# Editing a minibinder against pyridoxamine 5'-phosphate oxidase

The target is pyridoxamine 5'-phosphate oxidase from Actinomadura: MPGYGILGADEGSGLLPWAWAVERLRAARNFWLCTVRPDGRPHAMPVWGAWSGEELMFSSSVPSRKMVNLRANPNVVVTTEEAEEPVVIEGTAKVVTEPGALQRFIDLVNAKYATGYRVDFLDPVVNATVAVRPQRAFGMRQGDFTGSPTRWSFGT

The starting binder is: VTEGDILDFQELVRRAKREGTEEAIGALYDRFDELHAELTAEGSAEARRLKDILERAMQFYLWSQE

Modelled complex:
């Protein structure tokens, strides 16, 4: 594959730096989350997402299909909604319950989406807050089809 | 319709998620329809801005249930 390479999370020269992807993860309004049902059938659903600095975070109702799926199989894909200059993350999902982390997440959501929720919106009885840690990612720029396609690989 | 109405709507989203009752969900849907109709009819630039915020809040709720 011409122009295709693998970079570490803080590498960048010629191919797209990870910082380019981070900017898009911060800016994108909606994300597609892909999970796997227990019987192997895929599930896809939009979510609001906020980049924590290391992970893509979202929330969902505890009984939702996506939560049932990712609790049983934490391997997920989350991608920015726009396909021409995408950031596609393959990663693992974990449920976040630590109060400070919940507060930081709701602050990010409020700033990004112009909302005024208090942290009790994320009450773990009814809401699951999820962080997706990237393992691999793909991105490309429109207008540089041969030079920009980039894979990033992350440690566990 | 005011920004205060949008903030109150966001509280209805919280209530619907927290309670999960027909009453709470019904209140959310009814208020959405009411605000959406008023903002659509008004048509001003401010109304369009508030309508966008309202629609995104409703989408967030609906997506969170799946």
């Amino acid at each position: 594959m011409p122009g295709y390479g693998i970079l570490g999370a803080d590498e960048g020269s010629g191919l797209l730096p990870w910082a380019w992807a981070v900017e898009r993860l911060r800016a994108a309004r909606n994300f597609w989350l892909c999970t796997v049902r227990p019987d192997g059938r895929p599930h896809a659903m939009p979510v609001w997402g906020a980049w924590s600095g290391e992970e893509l975070m979202f929330s969902s109702s505890v009984p939702s299909r996506k939560m049932v799926n990712l609790r049983a199989n934490p391997n997920v894909v989350v991608t920015t909604e726009e396909a021409e200059e995408p950031v596609v993350i393959e990663g693992t999902a974990k449920v976040v319950t630590e109060p400070g982390a919940l507060q930081r997440f709701i602050d990010l959501v409020n700033a990004k989406y112009a909302t005024g929720y208090r942290v009790d919106f994320l009450d773990p009885v009814v809401n699951a807050t999820v962080a997706v840690r990237p393992q691999r990612a793909f991105g490309m720029r429109q207008g540089d089809f041969t030079g920009s396609p980039t894979r990033w690989s992350f440690g566990t | 319709v005011t920004e205060g109405d949008i903030l109150d709507f966001q509280e209805l989203v919280r209530r619907a998620k927290r309670e999960g009752t027909e009453e709470a969900i019904g209140a959310l849907y009814d208020r959405f329809d009411e605000l959406h109709a008023e903002l659509t009819a008004e048509g001003s630039a401010e109304a369009r801005r508030l309508k966008d915020i309202l629609e995104r809040a409703m989408q967030f709720y609906l997506w969170s249930q799946e």

The structures and binding effects here are model predictions, so experiments might show something different.

## R to A at position 14, W to L at 63, S to A at 64

Does this variant retain, exceed or fall short of the starting binder's predicted binding? It falls short, so the start remains the current lead.

Originally, binder R14 forms a salt bridge with target D120, binder W63 rests against target N30, P46, V47 and W48, and binder S64 hydrogen-bonds through its backbone to target S60 and S61. The variant cannot be placed reliably, leaving the cause open.

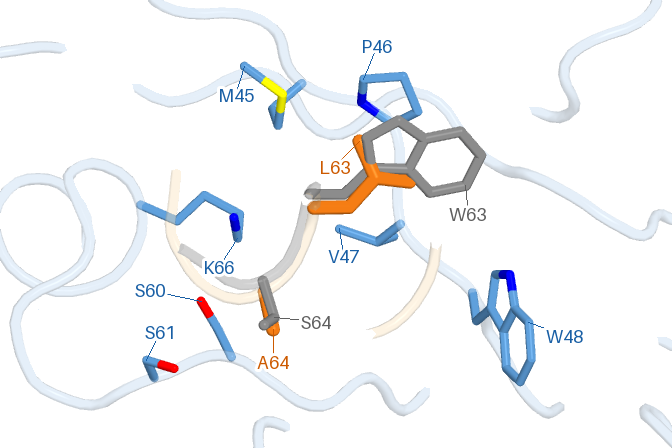
Edits at 63 (W to L) and 64 (S to A) near target W48 and S61, with old side chains gray, new ones orange and target residues blue. In every panel, a dashed line is a polar contact in that particular model; the text follows the consensus of the predictions, so the two can differ.

## K to R at position 17, F to I at 60, Q to Y at 65

Is this variant predicted to outperform the current lead at binding? No, it underperforms badly.

In the lead, binder K17 and F60 both touch target F121, while binder K17 and Q65 hydrogen-bond to target N127 and S61, respectively. No dependable structure emerges to show which edit hurts.

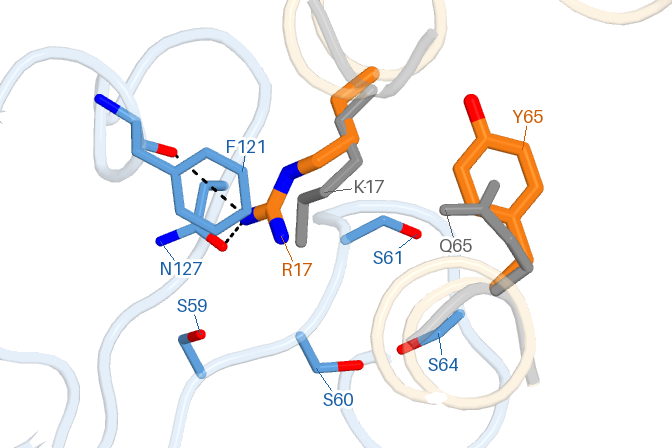
Edits at 17 (K to R) and 65 (Q to Y) near target S61, F121 and N127.

## R to E at position 14, W to Y at 63, E to H at 66

Would you expect these edits to make the binder stick better? No, predicted binding worsens.

Binder E14 puts a negative charge beside target D120, replacing a salt bridge with likely repulsion. The smaller Y63 keeps target P46 and W48 but loses N30 and V47. Binder H66 preserves the old contacts, while Q10 lets go of target T115 and G116.

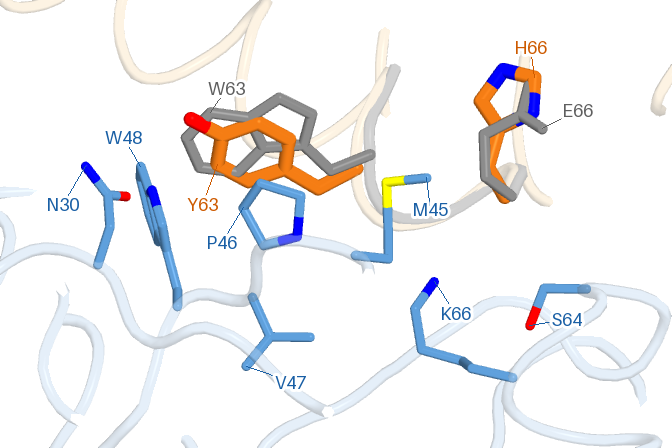
Edits at 63 (W to Y) and 66 (E to H) near target M45, P46 and W48.

## W to F at position 63

Is this edit's predicted effect on affinity positive, negative or null? Negative.

The new contacts are uncertain, but this lone edit suggests that an aromatic ring is not enough. Tryptophan's two fused rings probably span target N30, P46, V47 and W48 better than one ring can.

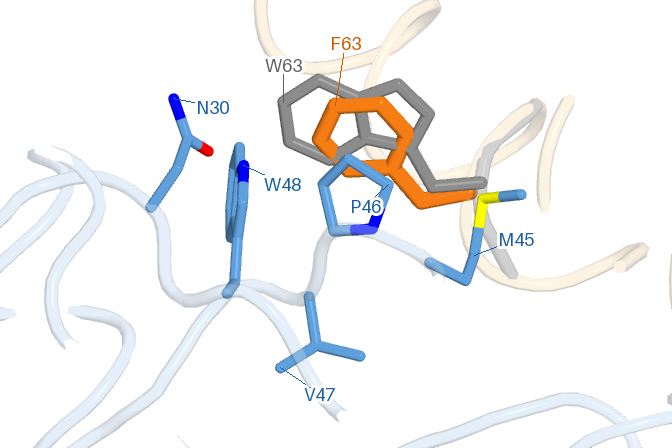
W to F at position 63 near target N30, P46, V47 and W48.

## R to F at position 56, Q to L at 65, E to Y at 66

Is predicted binding gained or reduced with these edits? Reduced.

Binder F56 removes a positive charge near target R29 and lies against R29 and Y113, which looks helpful. However, binder L65 cannot keep the side-chain hydrogen bond to target S61, and binder K17 leaves target F121. The losses may outweigh the relief.

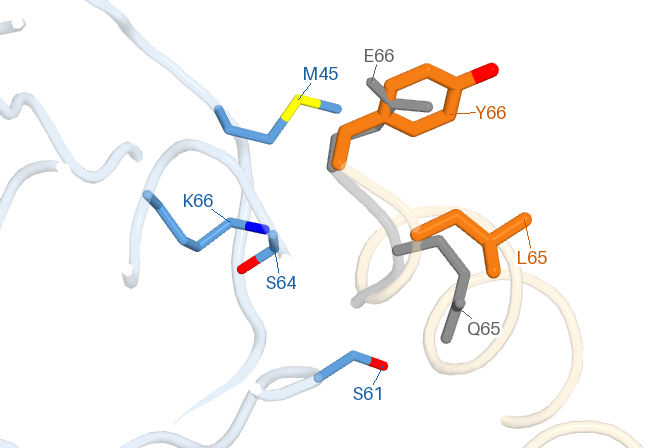
Edits at 65 (Q to L) and 66 (E to Y) near target M45 and S61.

## V to I at position 13, K to S at 17, W to P at 63

Does this variant match, exceed or trail the current lead's predicted binding? It trails by a wide margin.

Binder V13 and K17 normally cover target F121. With no trustworthy structure for the variant, chemistry offers only a guess: serine shortens the reach from the first helix, while proline removes the tryptophan rings and may distort the third helix.

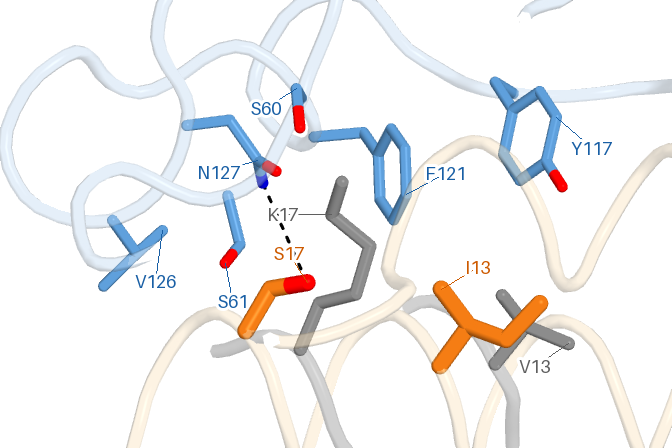
Edits at 13 (V to I) and 17 (K to S) near target F121 and N127.

## F to I at position 60

Does this variant outperform the current lead in modelled binding? No, they perform alike, and the lead stays.

Binder I60 still meets target W48 but no longer reaches F121. Binder Q10 and K17 also shed contacts, while binder S64 gains a hydrogen bond to target S61. A smaller hydrophobic residue seems tolerable here.

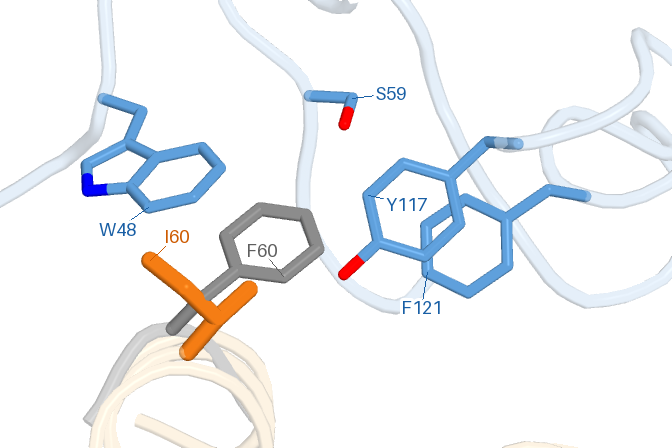
F to I at position 60 near target W48 and F121.

## K to H at position 17, A to N at 57

Should these edits help the binder stick to its target? Yes, predicted binding improves greatly, and this variant becomes the current lead.

Binder H17 keeps the hydrogen bond to target N127 and fits its ring against S61, F121 and N127. Where alanine only grazed target W48, binder N57 hydrogen-bonds to target Y117, which binder V13 and F60 now also touch. Two hydrogen bonds to target S61 disappear. Either edit, or both, could supply the gain.

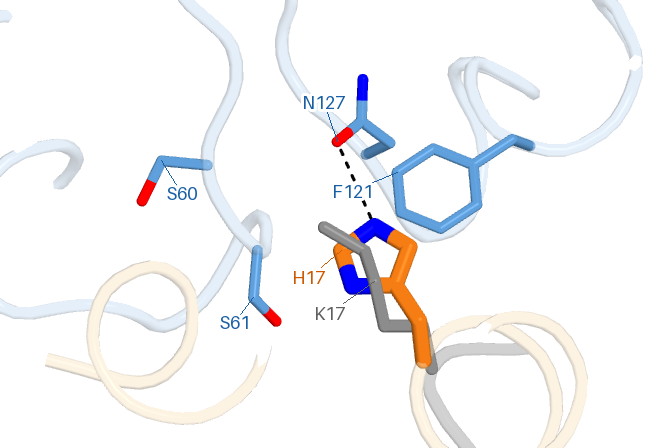
K to H at position 17 near target S61, F121 and N127.

## R to V at position 14, N to S at 57, W to Q at 63

Is the computed effect on affinity positive, negative or null? Strongly negative.

Binder S57 loses the hydrogen bond to target Y117, and of tryptophan's four packing partners, Q63 keeps only target P46. Binder V14 exchanges the bridge to target D120 for contact with Y117. A new salt bridge from binder E11 to target R118 apparently cannot compensate.

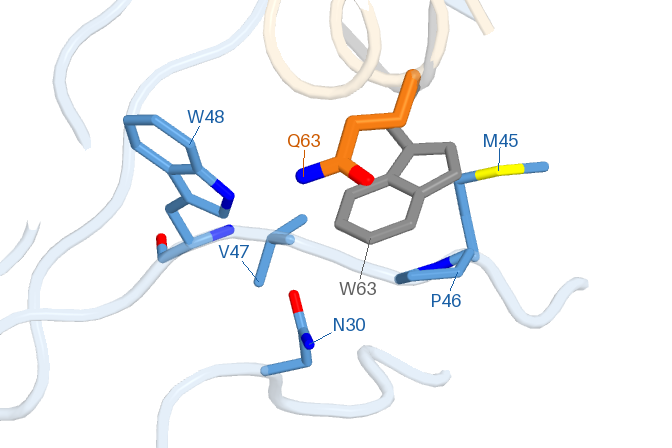
W to Q at position 63 near target P46 and W48.

## R to A at position 14

Is modelled binding gained or reduced with this edit? Gained, and A14 joins the current lead.

Alanine still touches target F121. The salt bridge to target D120 goes, as do binder R18's links to target D120 and D123, but binder E11 now pairs with target R118. The first helix may sit better without the long arginine. This edit also appeared in the first variant, where its companions probably masked any benefit.

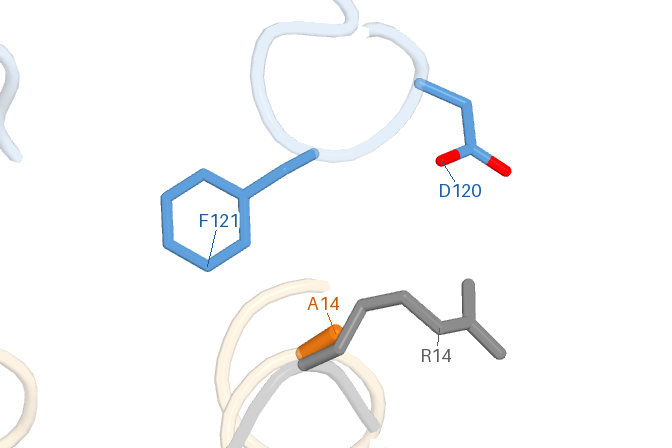
R to A at position 14 near target D120 and F121.

## F to Y at position 60, E to M at 66

Does this variant retain, exceed or fall short of the current lead's computed binding? It falls short.

Binder Y60 adds a hydrogen bond to target S59 and M66 keeps the existing contacts, yet binder H17 loses its hydrogen bond to target N127. That loss, or the cost of burying a hydroxyl, may explain the decline.

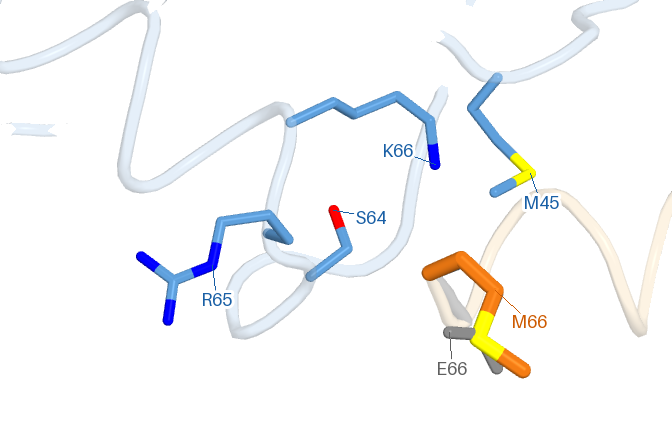
E to M at position 66 near target M45, R65 and K66.

## H to S at position 17, N to I at 57

Would you expect a tighter grip from these edits? No, predicted binding weakens.

The short binder S17 only skims target F121, V126 and N127. Binder I57 touches target T115 but has no polar group to offer Y117. Both positions lose their hydrogen bonds, supporting the value of H17 and N57 as a pair.

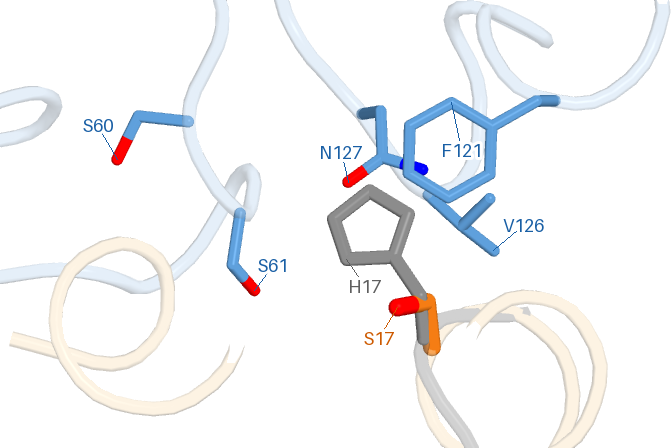
H to S at position 17 near target F121, V126 and N127.

## Q to E at position 10, V to A at 13, S to Q at 64

Is the predicted effect on affinity positive, negative or null? Roughly null, so the current lead stands.

Like glutamine, binder E10 contacts target T115, G116 and Y117. Binder A13 largely withdraws from target Y117, whereas Q64 reaches target S59, S60 and F121 and hydrogen-bonds to S59. Gain and loss may cancel.

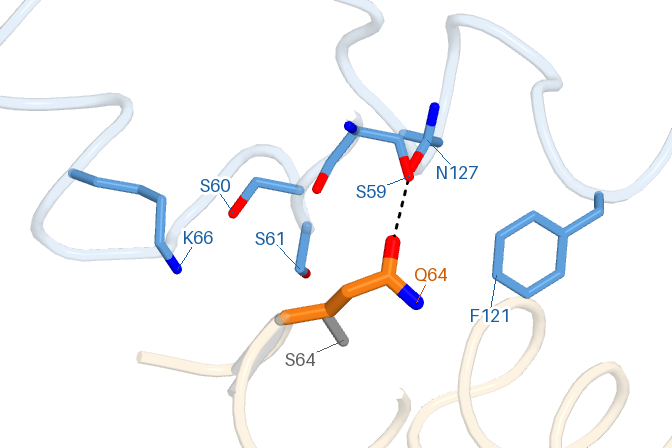
S to Q at position 64 near target S59, S60 and F121.

## A to L at position 14, Q to G at 65, E to T at 66

Is binding expected to rise or fall with these edits? To fall sharply.

Binder L14 adds contact with target D120, and T66 loses a backbone hydrogen bond to target K66. These small changes hardly explain the drop. Glycine and threonine both favor helices less than the residues they replace, so the binder's end may fray.

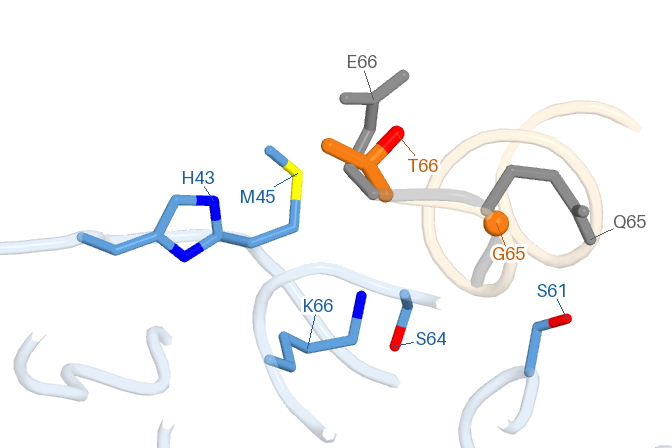
Edits at 65 (Q to G) and 66 (E to T) near target M45 and K66.

## R to E at position 56, F to W at 60, S to L at 64

Is this variant predicted to outperform the current lead? Yes, and all three edits carry forward.

Binder E56 turns a like-charge encounter with target R29 into a salt bridge. Binder W60 presents a larger ring system to target W48, Y117 and F121, while L64 adds packing against target S59, S60 and F121. Binder H17 and Q65 gain hydrogen bonds to target S61. Charge matching and fuller packing both plausibly help, though no edit is tested alone.

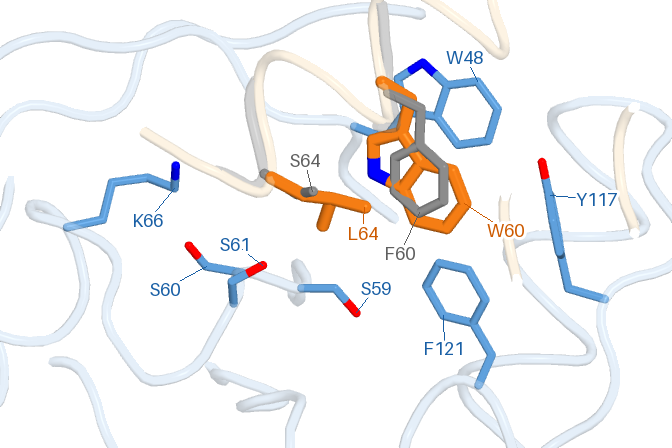
Edits at 60 (F to W) and 64 (S to L) near target W48, S59 and F121.

## W to S at position 63

Should this edit make the binder hold on better? No, modelled binding gets worse.

Binder S63 keeps the backbone hydrogen bond to target K66 but gives up all packing against N30, P46, V47 and W48. With no other contacts changing, the missing ring surface is the likely cause.

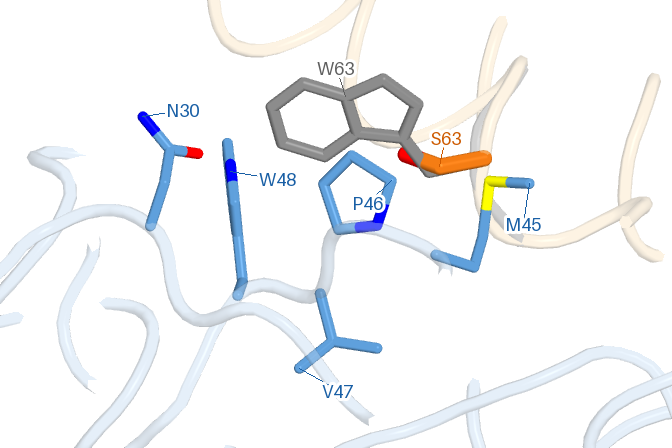
W to S at position 63 near target N30, P46, V47 and W48.

## E to K at position 56, N to H at 57, Q to F at 65

Is the modelled effect on affinity positive, negative or null? Negative.

The positive binder K56 cannot pair with target R29. Binder H57 touches target T115 instead of bonding to Y117, and F65 leans on target S61 without a hydrogen bond. Binder H17 and L64 each lose a bond to that serine too. The added packing seems a poor substitute for these polar links.

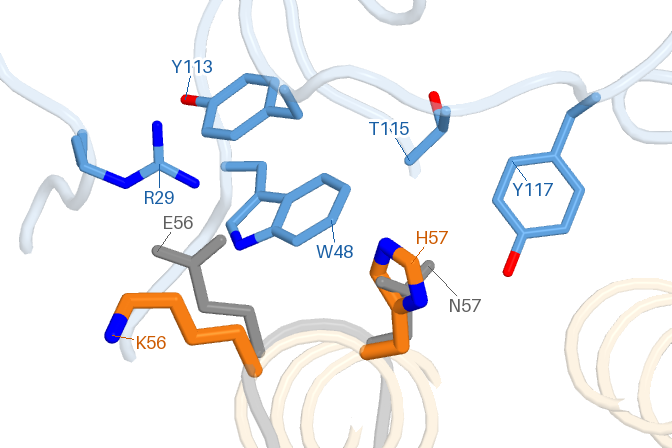
Edits at 56 (E to K) and 57 (N to H) near target R29, T115 and Y117.

## N to S at position 57, W to L at 63, L to Q at 64

Is predicted binding gained or reduced here? Greatly reduced.

Binder S57 again drops the hydrogen bond to target Y117, and the L63 side chain covers only target P46. Binder Q64 retains leucine's packing partners and bonds to target S59, so the other two edits are the likelier causes.

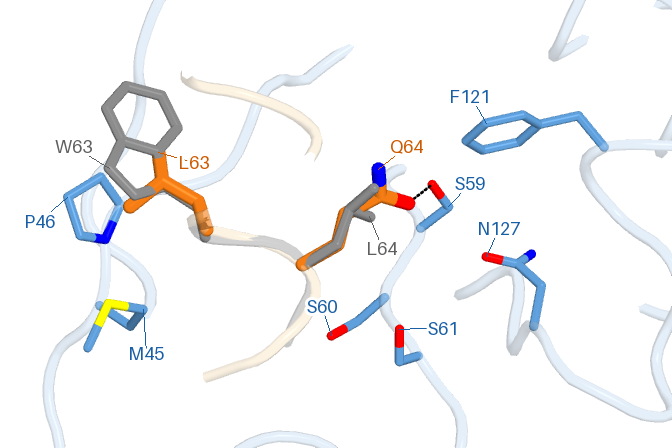
Edits at 63 (W to L) and 64 (L to Q) near target P46, S59 and F121.

## W to Y at position 63, E to N at 66

Does this variant keep, surpass or fall below the current lead's predicted binding? It falls below.

Binder Y63 reaches target P46, V47 and W48 but misses N30, while binder N66 maintains contact with target M45 and R65. The smaller ring is a plausible cause, although losing a negative charge near target R65 and K66 could also matter.

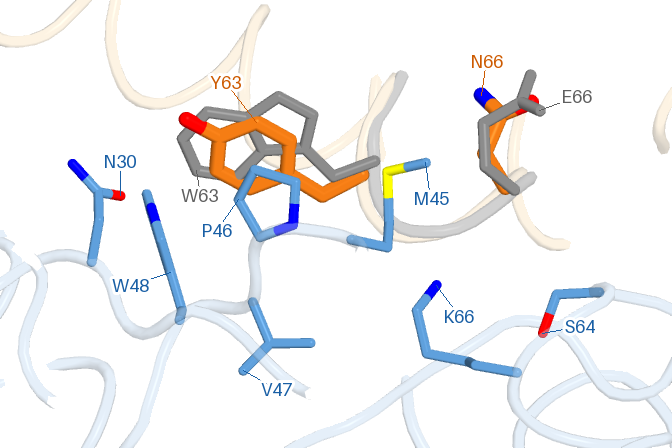
Edits at 63 (W to Y) and 66 (E to N) near target N30, M45 and W48.

## What this target wants from a binder

The best design, predicted to bind far better than the start, is: VTEGDILDFQELVARAHREGTEEAIGALYDRFDELHAELTAEGSAEARRLKDILEENMQWYLWLQE

It carries A14, H17, E56, N57, W60 and L64, and its interface is modelled with confidence.

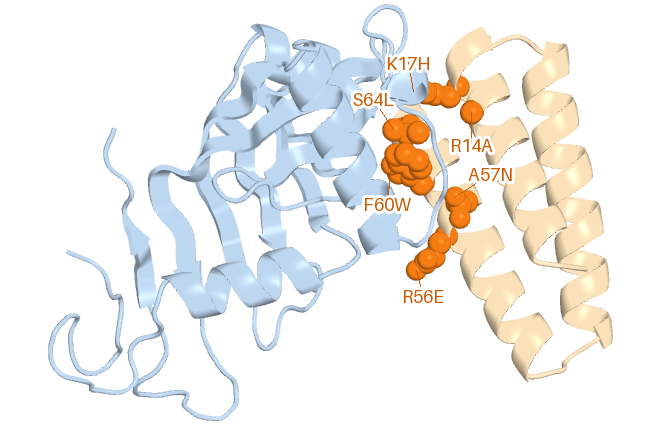
The final complex, with the target pale blue, the binder pale orange and side chains that differ from the start as orange spheres.

On the binder's third helix, the predictions most consistently favor tryptophan at 63, spread over target N30, P46, V47 and W48. They also favor large hydrophobic residues at 60 and 64 around target F121, an acid at 56 facing target R29, and asparagine at 57 bonding to target Y117, although these gains come from combined edits.

On the first helix, they favor a small alanine at 14 and, alongside N57, histidine at 17, whose ring both packs and hydrogen-bonds at target S61 and N127. Binder Q10 and V13 add contact with target Y117, and binder E11 pairs with target R118.

The predictions argue against shrinking binder W63, placing a positive charge opposite target R29, or giving up the hydrogen bonds at 17 and 57. They also favor keeping binder Q65 and E66, since every variant that alters either fares worse, though always with other edits present.